The target was an acetyltransferase from Streptococcus, possibly a single domain of it.

Target sequence: MTELEKMLAGHLYDASDPVLRQEREVARKQMANFNRELEPKKRSSILKEWLGQTGQDIYMEPHFVCDYGSNIYLGENFYANFNTTMLDVCEIHIGKNAMIGPNCQFLYL

Starting minibinder sequence: MKIRPKDDDVTVTIGDVTAPFSENFVINQVERLEDGEVVFYVTDAITGTRYEFIVDEDGDVEIYELN

Structure prediction before any mutation:
């Protein structure tokens, strides 16, 4: 099993794995791009190109924080207010018409 | 209690755990516990009532109203 497969299955994994590090580096760049972008349509386009999958009409306020982004799947008409955190070390799938309030954190405890 | 998603429900899946909500719910916080259960803190936007949904991999849900 790759370290990505271990991570998504909830097994012990090596977070220092080169593939996982590279994916987090991509996520850090995309978070920076998203969080500095003032135009809502351009922010949505960043998510569409980066996240695992999204609907067509999606909206998210800055600042968004995640581990990978590629493990996040958003349905149609997704709305998220300010300061969403998604620690996507497991897959996160959000169906149609979801509304996320401000300061919502998807955490592992 | 087992809850099956209705056709117009909003679903949220964290790993192997899926919770269904009505469209009028706002999701405020989500916490995956060490034992694999997921706790959803949500608000009914119509009434303002806050709830805690504790959901497991089998779809069993415990619902607590918060004061």
């Amino acid at each position: 099993m790759t370290e990505l497969e271990k991570m998504l299955a909830g097994h012990l994994y090596d977070a220092s794995d080169p593939v996982l590090r590279q994916e987090r580096e991509v996520a850090r760049k995309q978070m920076a791009n998203f969080n500095r972008e003032l135009e809502p349509k351009k922010r949505s386009s960043i998510l569409k190109e980066w996240l695992g999958q999204t609907g067509q009409d999606i909206y998210m306020e800055p600042h968004f924080v995640c581990d990978y982004g590629s493990n996040i799947y958003l349905g149609e008409n997704f709305y998220a207010n300010f300061n969403t955190t998604m620690l996507d070390v497991c897959e996160i799938h959000i169906g149609k018409n979801a509304m996320i309030g401000p300061n919502c954190q998807f955490l592992y405890l | 209690m087992k809850i099956r998603p209705k056709d117009d429900d909003v679903t949220v899946t964290i790993g192997d755990v899926t919770a269904p909500f009505s469209e009028n719910f706002v999701i405020n916080q989500v916490e995956r516990l060490e034992d694999g259960e997921v706790v959803f803190y949500v608000t009914d936007a119509i009434t303002g009532t806050r709830y805690e949904f504790i959901v497991d991999e089998d779809g069993d849900v415990e619902i607590y109203e918060l004061n």

All structures and effects reported here came from predicting and scoring the interface, not from measurement.

## Variant 1

The binder changes were Val10 to Ser, Glu23 to Leu, Val30 to Ala and Glu31 to Leu. On the target, Val10 had touched Asn97 and Ala98, Glu23 had hydrogen-bonded to Asn97, and Val30 and Glu31 had rested on Phe106 and Leu109, respectively.

The variant scored far below the baseline, the starting design. Ser10 bonded to the backbone of target Lys96 and Leu31 reached target Leu107, but binder Gln29 lost its hydrogen bond. Shrinking both valines may have cost hydrophobic packing.

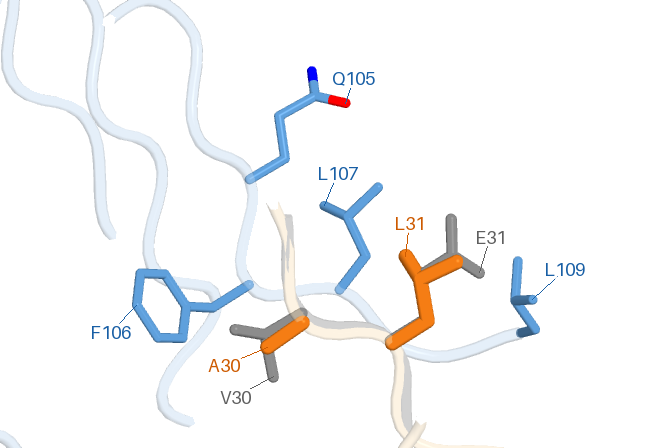
Val30 to Ala and Glu31 to Leu, with old side chains gray, new ones orange, and target Gln105, Phe106, Leu107 and Leu109 blue. Dashes in these pictures mark polar contacts in a single prediction; the text goes by what most predictions agree on, which may be fewer bonds.

## Variant 2

Thr11 to Ile, Ile14 to Ala, Val30 to Ala and Leu33 to Met were combined. Thr11 had made a backbone hydrogen bond with target Gly95, Ile14 and Val30 had shared target Phe106, and Leu33 had touched target Leu109.

The score fell far below the baseline, and the binder could not be placed reliably. Two alanines plausibly left target Phe106 poorly covered.

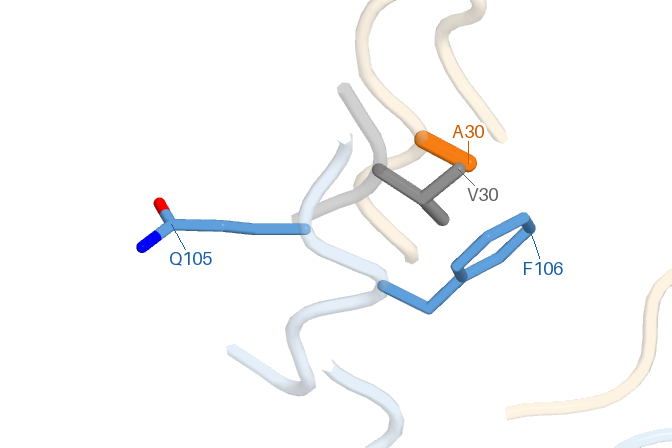
Val30 to Ala beside target Gln105 and Phe106.

## Variant 3

This variant carried Val10 to Ala, Ile14 to Val, Gln29 to Ser and Glu31 to Tyr. The old target partners were Asn97 and Ala98 for Val10, Ile92 and Phe106 for Ile14, Gln105 for Gln29, and Leu109 for Glu31.

It scored well below the baseline. Tyr31 lay against target Leu107 and Leu109, but the three shortened side chains only grazed the target, a combined loss that probably outweighed the gain.

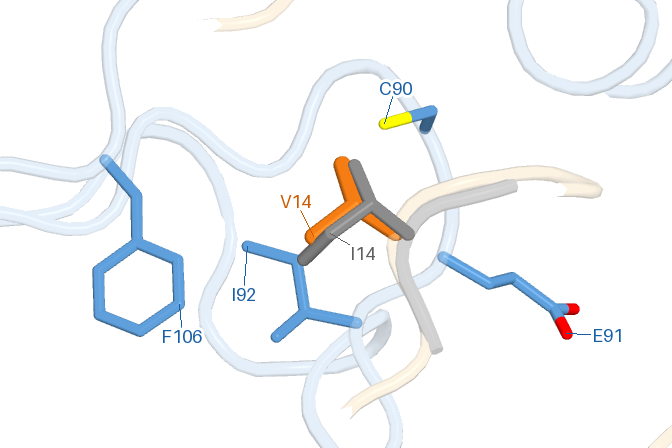
Ile14 to Val with target Cys90, Glu91, Ile92 and Phe106.

## Variant 4

The binder's third strand received Phe25 to Tyr, Ile27 to Ala, Gln29 to Ser and Glu31 to Val. On the target, the old residues had respectively brushed Met99, packed against Ile100, bonded to the Gln105 backbone and touched Leu109.

The result was far below the baseline, with no dependable pose. Alanine offers little hydrophobic surface, and serine was probably too short to replace glutamine's hydrogen bond.

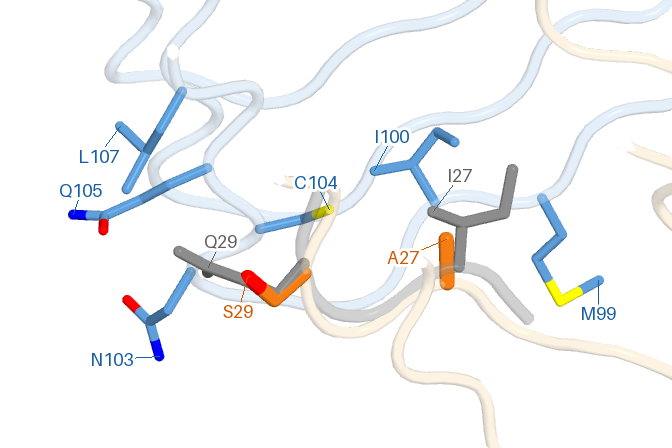
Ile27 to Ala and Gln29 to Ser near target Met99, Ile100 and Gln105.

## Variant 5

The changes were Ile14 to Leu, Ile27 to Glu, Val30 to Trp and Arg32 to Ile. Ile14 and Val30 had contacted target Phe106, Ile27 target Ile100, and Arg32 target Cys90 and Tyr108.

This combination scored far below the baseline, and its placement was uncertain. A charge beside target Ile100 or a bulky ring beside target Phe106 could have disrupted packing.

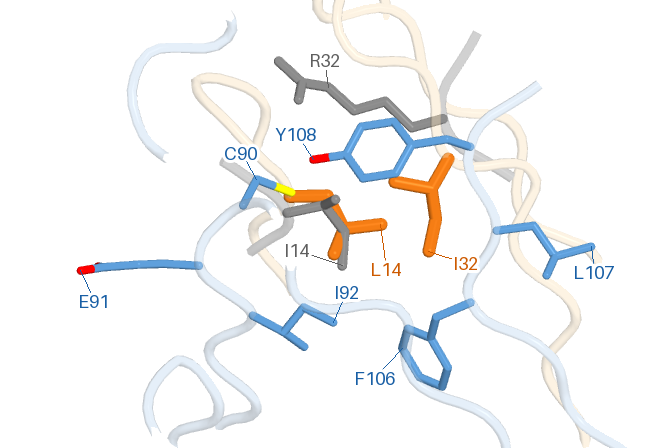
Ile14 to Leu and Arg32 to Ile, laid onto the baseline pose, with target Cys90, Ile92, Phe106 and Tyr108.

## Variant 6

Val10 to Met, Ile14 to Arg, Val30 to Phe and Leu33 to Phe came next. Between them, the old residues had touched target Ile92, Asn97, Ala98, Phe106 and Leu109.

Scoring put the variant far below the baseline. No reliable pose emerged, perhaps because the larger side chains crowded the interface or arginine brought charge to a nonpolar patch.

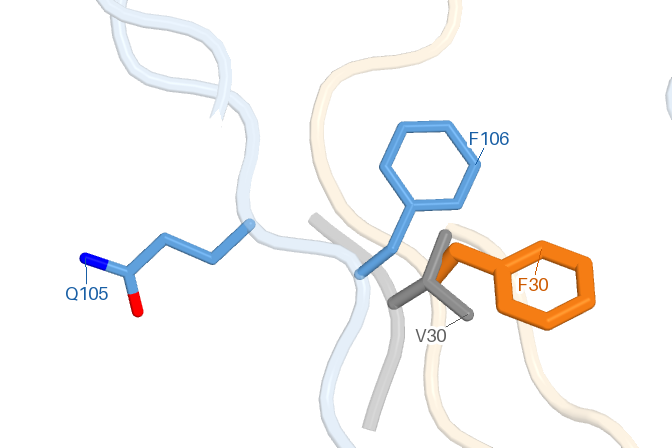
Val30 to Phe beside target Gln105 and Phe106.

## Variant 7

This variant combined Phe25 to Leu, Glu31 to Arg, Arg32 to Phe and Leu33 to Gln. Phe25 had skimmed target Met99, Arg32 had lain on target Cys90 and Tyr108, and its two neighbours had touched target Leu109.

It ended far below the baseline. Arg31 bonded to the backbone of target Gln105 and Phe32 added packing against target Leu107, while Gln33 nearly lost target Leu109 and binder Gln29 shifted toward target Asn103 and Cys104. These mixed contacts did not clearly explain the drop.

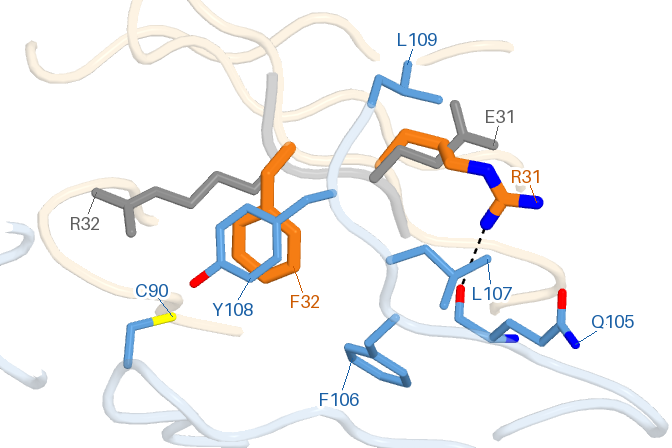
Arg32 to Phe and Glu31 to Arg with target Cys90 and Gln105 through Leu109.

## Variant 8

The binder took Ile14 to Met, Asn28 to Arg, Val30 to Leu and Glu31 to Phe. Ile14 and Val30 had met target Phe106, Asn28 had sat loosely near target Gly101 and Asn103 through Gln105, and Glu31 had touched target Leu109.

The score was far below the baseline and the pose unresolved. Leucine is less suited to strands than valine, which may have contributed, but no change was isolated.

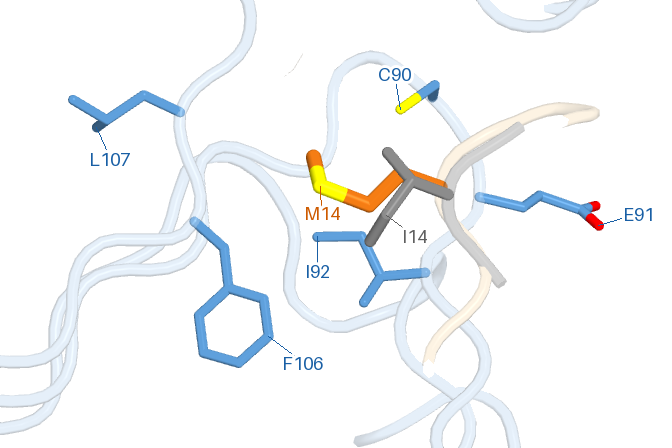
Ile14 to Met near target Cys90, Ile92 and Phe106.

## Variant 9

Thr13 to Glu, Gln29 to Val, Val30 to Asn and Glu34 to Phe were made together. On the target, the old residues had respectively paired with the His93 backbone, bonded to Gln105, packed against Phe106 and grazed Leu109.

The variant scored far below the baseline and lacked a trustworthy pose. Valine cannot make a side-chain hydrogen bond, and polar asparagine was probably a poor partner for target Phe106.

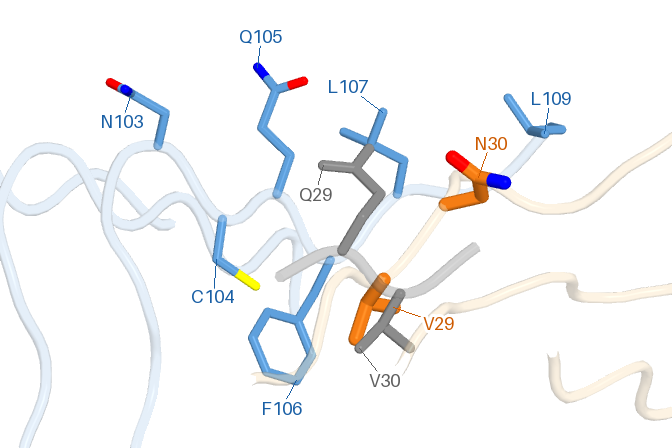
Gln29 to Val and Val30 to Asn, laid onto the baseline pose, near target Gln105 and Phe106.

## Variant 10

The changes were Thr13 to Asp, Gly15 to His, Glu31 to Ile and Arg32 to Phe. Thr13 and Gly15 had made backbone bonds with target His93 and Glu91, Glu31 had touched target Leu109, and Arg32 target Cys90 and Tyr108.

This set fell far below the baseline. The pose shifted and both first-strand bonds disappeared, while Ile31 stayed on target Leu109 and Phe32 met target Phe106 and Tyr108. Aspartate favors strands less than threonine does, and histidine lacks glycine's flexibility, so either could have upset the pairing.

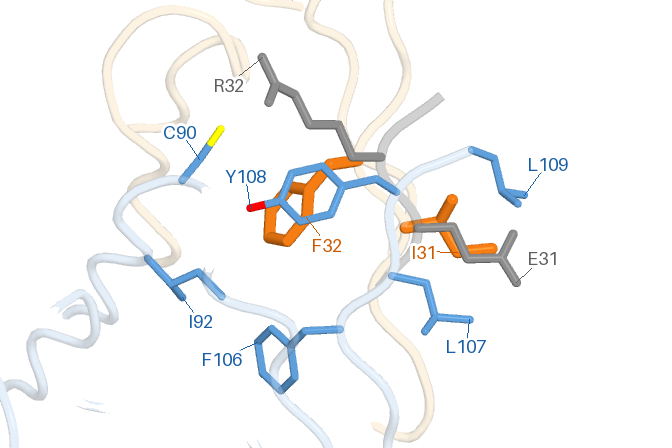
Arg32 to Phe and Glu31 to Ile near target Cys90, Phe106, Tyr108 and Leu109.

## Variant 11

This variant carried Val10 to Ala, Thr13 to Asp, Phe25 to Glu and Arg32 to Lys. The old target partners were Asn97 and Ala98 for Val10, His93 for Thr13, Met99 (marginally) for Phe25, and Cys90 and Tyr108 for Arg32.

Its score lay far below the baseline. Asp13 kept its backbone bond, but Ala10 packed only against target Ala98 and Lys32 only against target Tyr108. Binder Gly15 also lost its bond to target Glu91, suggesting a loosened first strand.

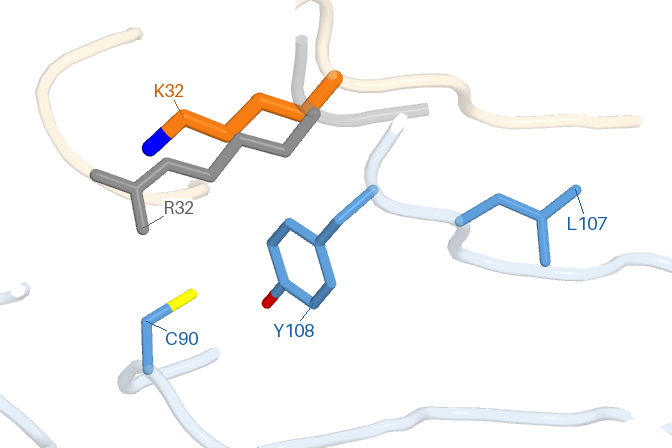
Arg32 to Lys with target Cys90, Leu107 and Tyr108.

## Variant 12

Ile27 to Leu, Gln29 to Ala, Val30 to Glu and Glu31 to Ala altered third-strand residues that had touched target Ile100, Gln105, Phe106 and Leu109, respectively.

The variant came in far below the baseline, with no clear placement. A carboxylate facing target Phe106 and the removal of glutamine's amide were plausible causes.

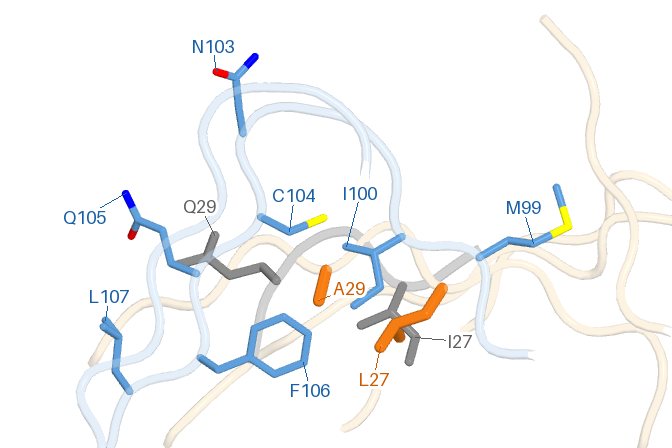
Ile27 to Leu and Gln29 to Ala near target Met99, Ile100, Gln105 and Phe106.

## Variant 13

The changes were Ile14 to Val, Val26 to Met, Glu31 to Leu and Glu34 to Arg. Ile14 had contacted target Ile92 and Phe106, and Val26 target Met99. Glu31 had rested on target Leu109, which Glu34 only brushed.

The variant scored above the baseline and replaced it, carrying all four changes forward. Met26 spanned target Met99 and Gly101, and Leu31 covered target Leu107 and Leu109, while Val14 and Arg34 made only glancing contact. Broader nonpolar packing along the third strand may have helped, although Leu31 had not rescued variant 1.

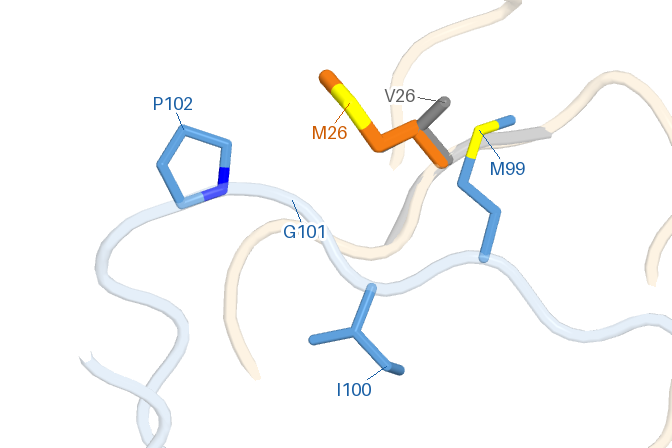
Val26 to Met with target Met99, Ile100, Gly101 and Pro102.

## Variant 14

Pro20 to Ile, Glu23 to Ala, Phe25 to Tyr and Arg32 to Lys were combined. Pro20, in the second strand, had no steady target partner. Glu23 had bonded to target Asn97, Phe25 had grazed target Met99, and Arg32 had lain on target Cys90 and Tyr108.

With a score above the baseline, this became the new baseline, and all four changes were kept. Lys32 preserved arginine's contacts, Ala23 gave up the hydrogen bond, and Ile20 and Tyr25 gained nothing. The contacts did not explain the improvement, though replacing proline may have regularized the binder's own sheet.

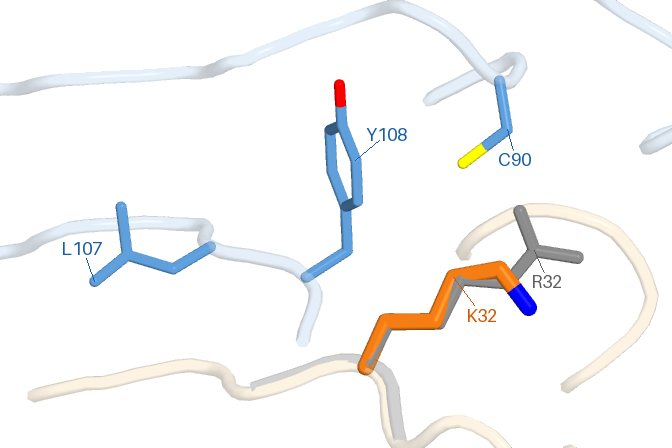
Arg32 to Lys beside target Cys90, Leu107 and Tyr108.

## Variant 15

The binder took Lys2 to Tyr, Thr13 to Glu, Ala23 to Leu and Lys32 to Glu. Lys2 had made no lasting contact, Thr13 had paired with target His93, Ala23 had skimmed target Asn97 and Met99, and Lys32 had touched target Cys90 and Tyr108.

The score dropped far below the baseline. Glu13 and Leu23 gained packing against target His93 and Asn97, but Glu32 lost target Cys90. The backbone bonds survived, so that loss or the added negative charge may have been responsible.

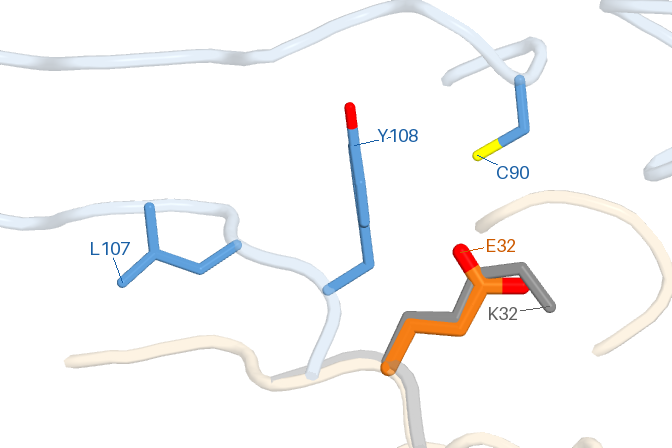
Lys32 to Glu with target Cys90, Leu107 and Tyr108.

## Variant 16

This variant combined Asp8 to Asn, Asn24 to Lys, Val30 to Ile and Leu33 to Tyr. In the baseline, Asp8 had bonded to target Asn97 and Val30 had met target Phe106, while Asn24 and Leu33 had lightly touched target Met99 and Leu109.

It scored far below the baseline. Ile30 kept valine's contacts and Tyr33 settled against target Leu109, but both Asn8 and binder Val10 lost hold of target Asn97. That loosening may have mattered, as may the extra bulk at position 30.

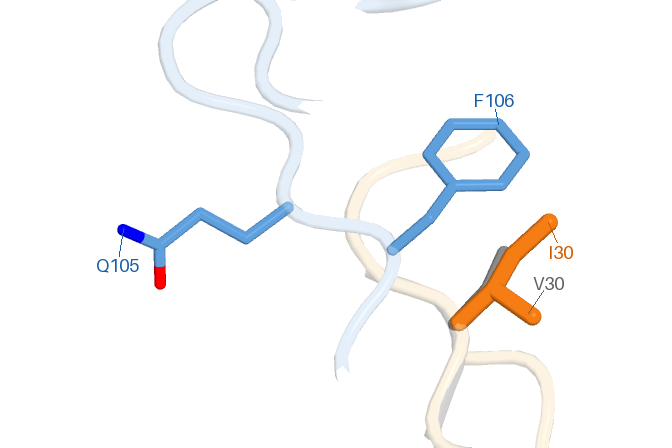
Val30 to Ile beside target Gln105 and Phe106.

## Variant 17

The changes were Arg4 to Pro, Asp8 to Tyr, Thr11 to Tyr and Ala45 to Ile. Arg4 had lacked a steady partner, Asp8 had bonded to target Asn97, Thr11 had paired with target Gly95, and Ala45 had grazed target Met99.

The variant scored about level with the baseline, which was retained. Tyr8 traded the hydrogen bond for packing against target Asn97, Ile45 leaned on target Met99, and Tyr11 kept the backbone bond. Gains and losses may have cancelled.

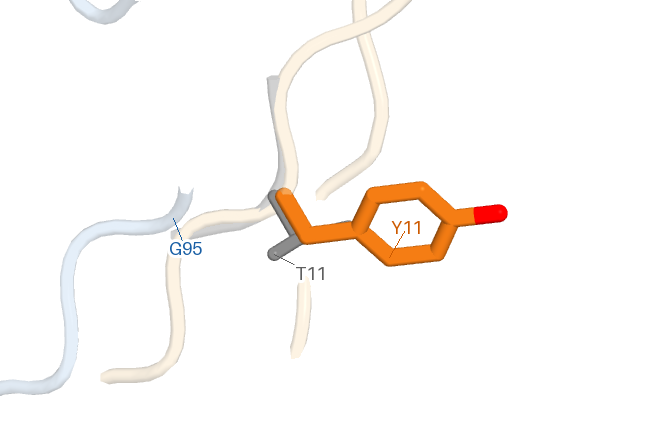
Thr11 to Tyr with target Gly95.

## The best design

Variant 14 was best overall, scoring above the start with a confidently predicted interface. It carried Ile14 to Val, Pro20 to Ile, Glu23 to Ala, Phe25 to Tyr, Val26 to Met, Glu31 to Leu, Arg32 to Lys and Glu34 to Arg.

Final sequence: MKIRPKDDDVTVTVGDVTAIFSANYMINQVLKLRDGEVVFYVTDAITGTRYEFIVDEDGDVEIYELN

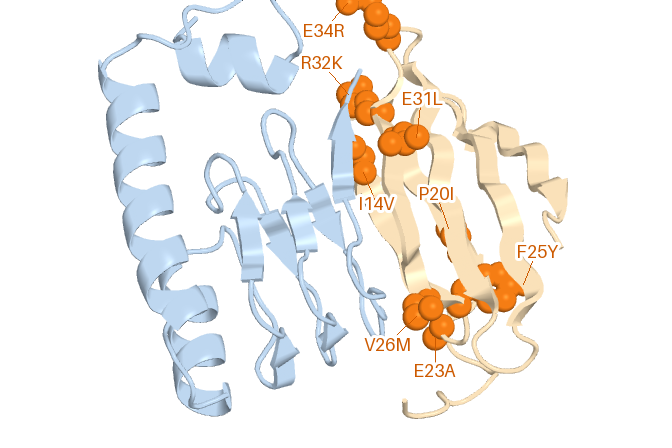
The final complex, with the target pale blue, the binder pale orange and side chains that differ from the start as orange spheres.

## What the predictions favored

The predictions favored two binder strands pairing with the target's backbone: positions 11, 13 and the adjoining 15 with target Gly95, His93 and Glu91, and positions 27, 30 and 32 along target Met99 through Leu109. Compact, branched hydrophobic side chains supplied packing, with Val10 on target Asn97 and Ala98, Val12 on target Ile94, Ile27 on target Ile100 and Val30 on target Phe106. Gln29 provided a long polar link to target Gln105, and lysine or arginine at 32 reached target Cys90 and Tyr108. Nonpolar Met26 and Leu31 extended the contact to target Gly101 and Leu107.

Because changes always came in groups, no single effect was proven. Still, every variant that replaced binder Val10, Ile27, Gln29, Val30 or Leu33, or put an acidic residue at 13 or 32, scored far below its baseline. The predictions therefore favored avoiding those changes and adding nonpolar contact beside an intact pair of strands.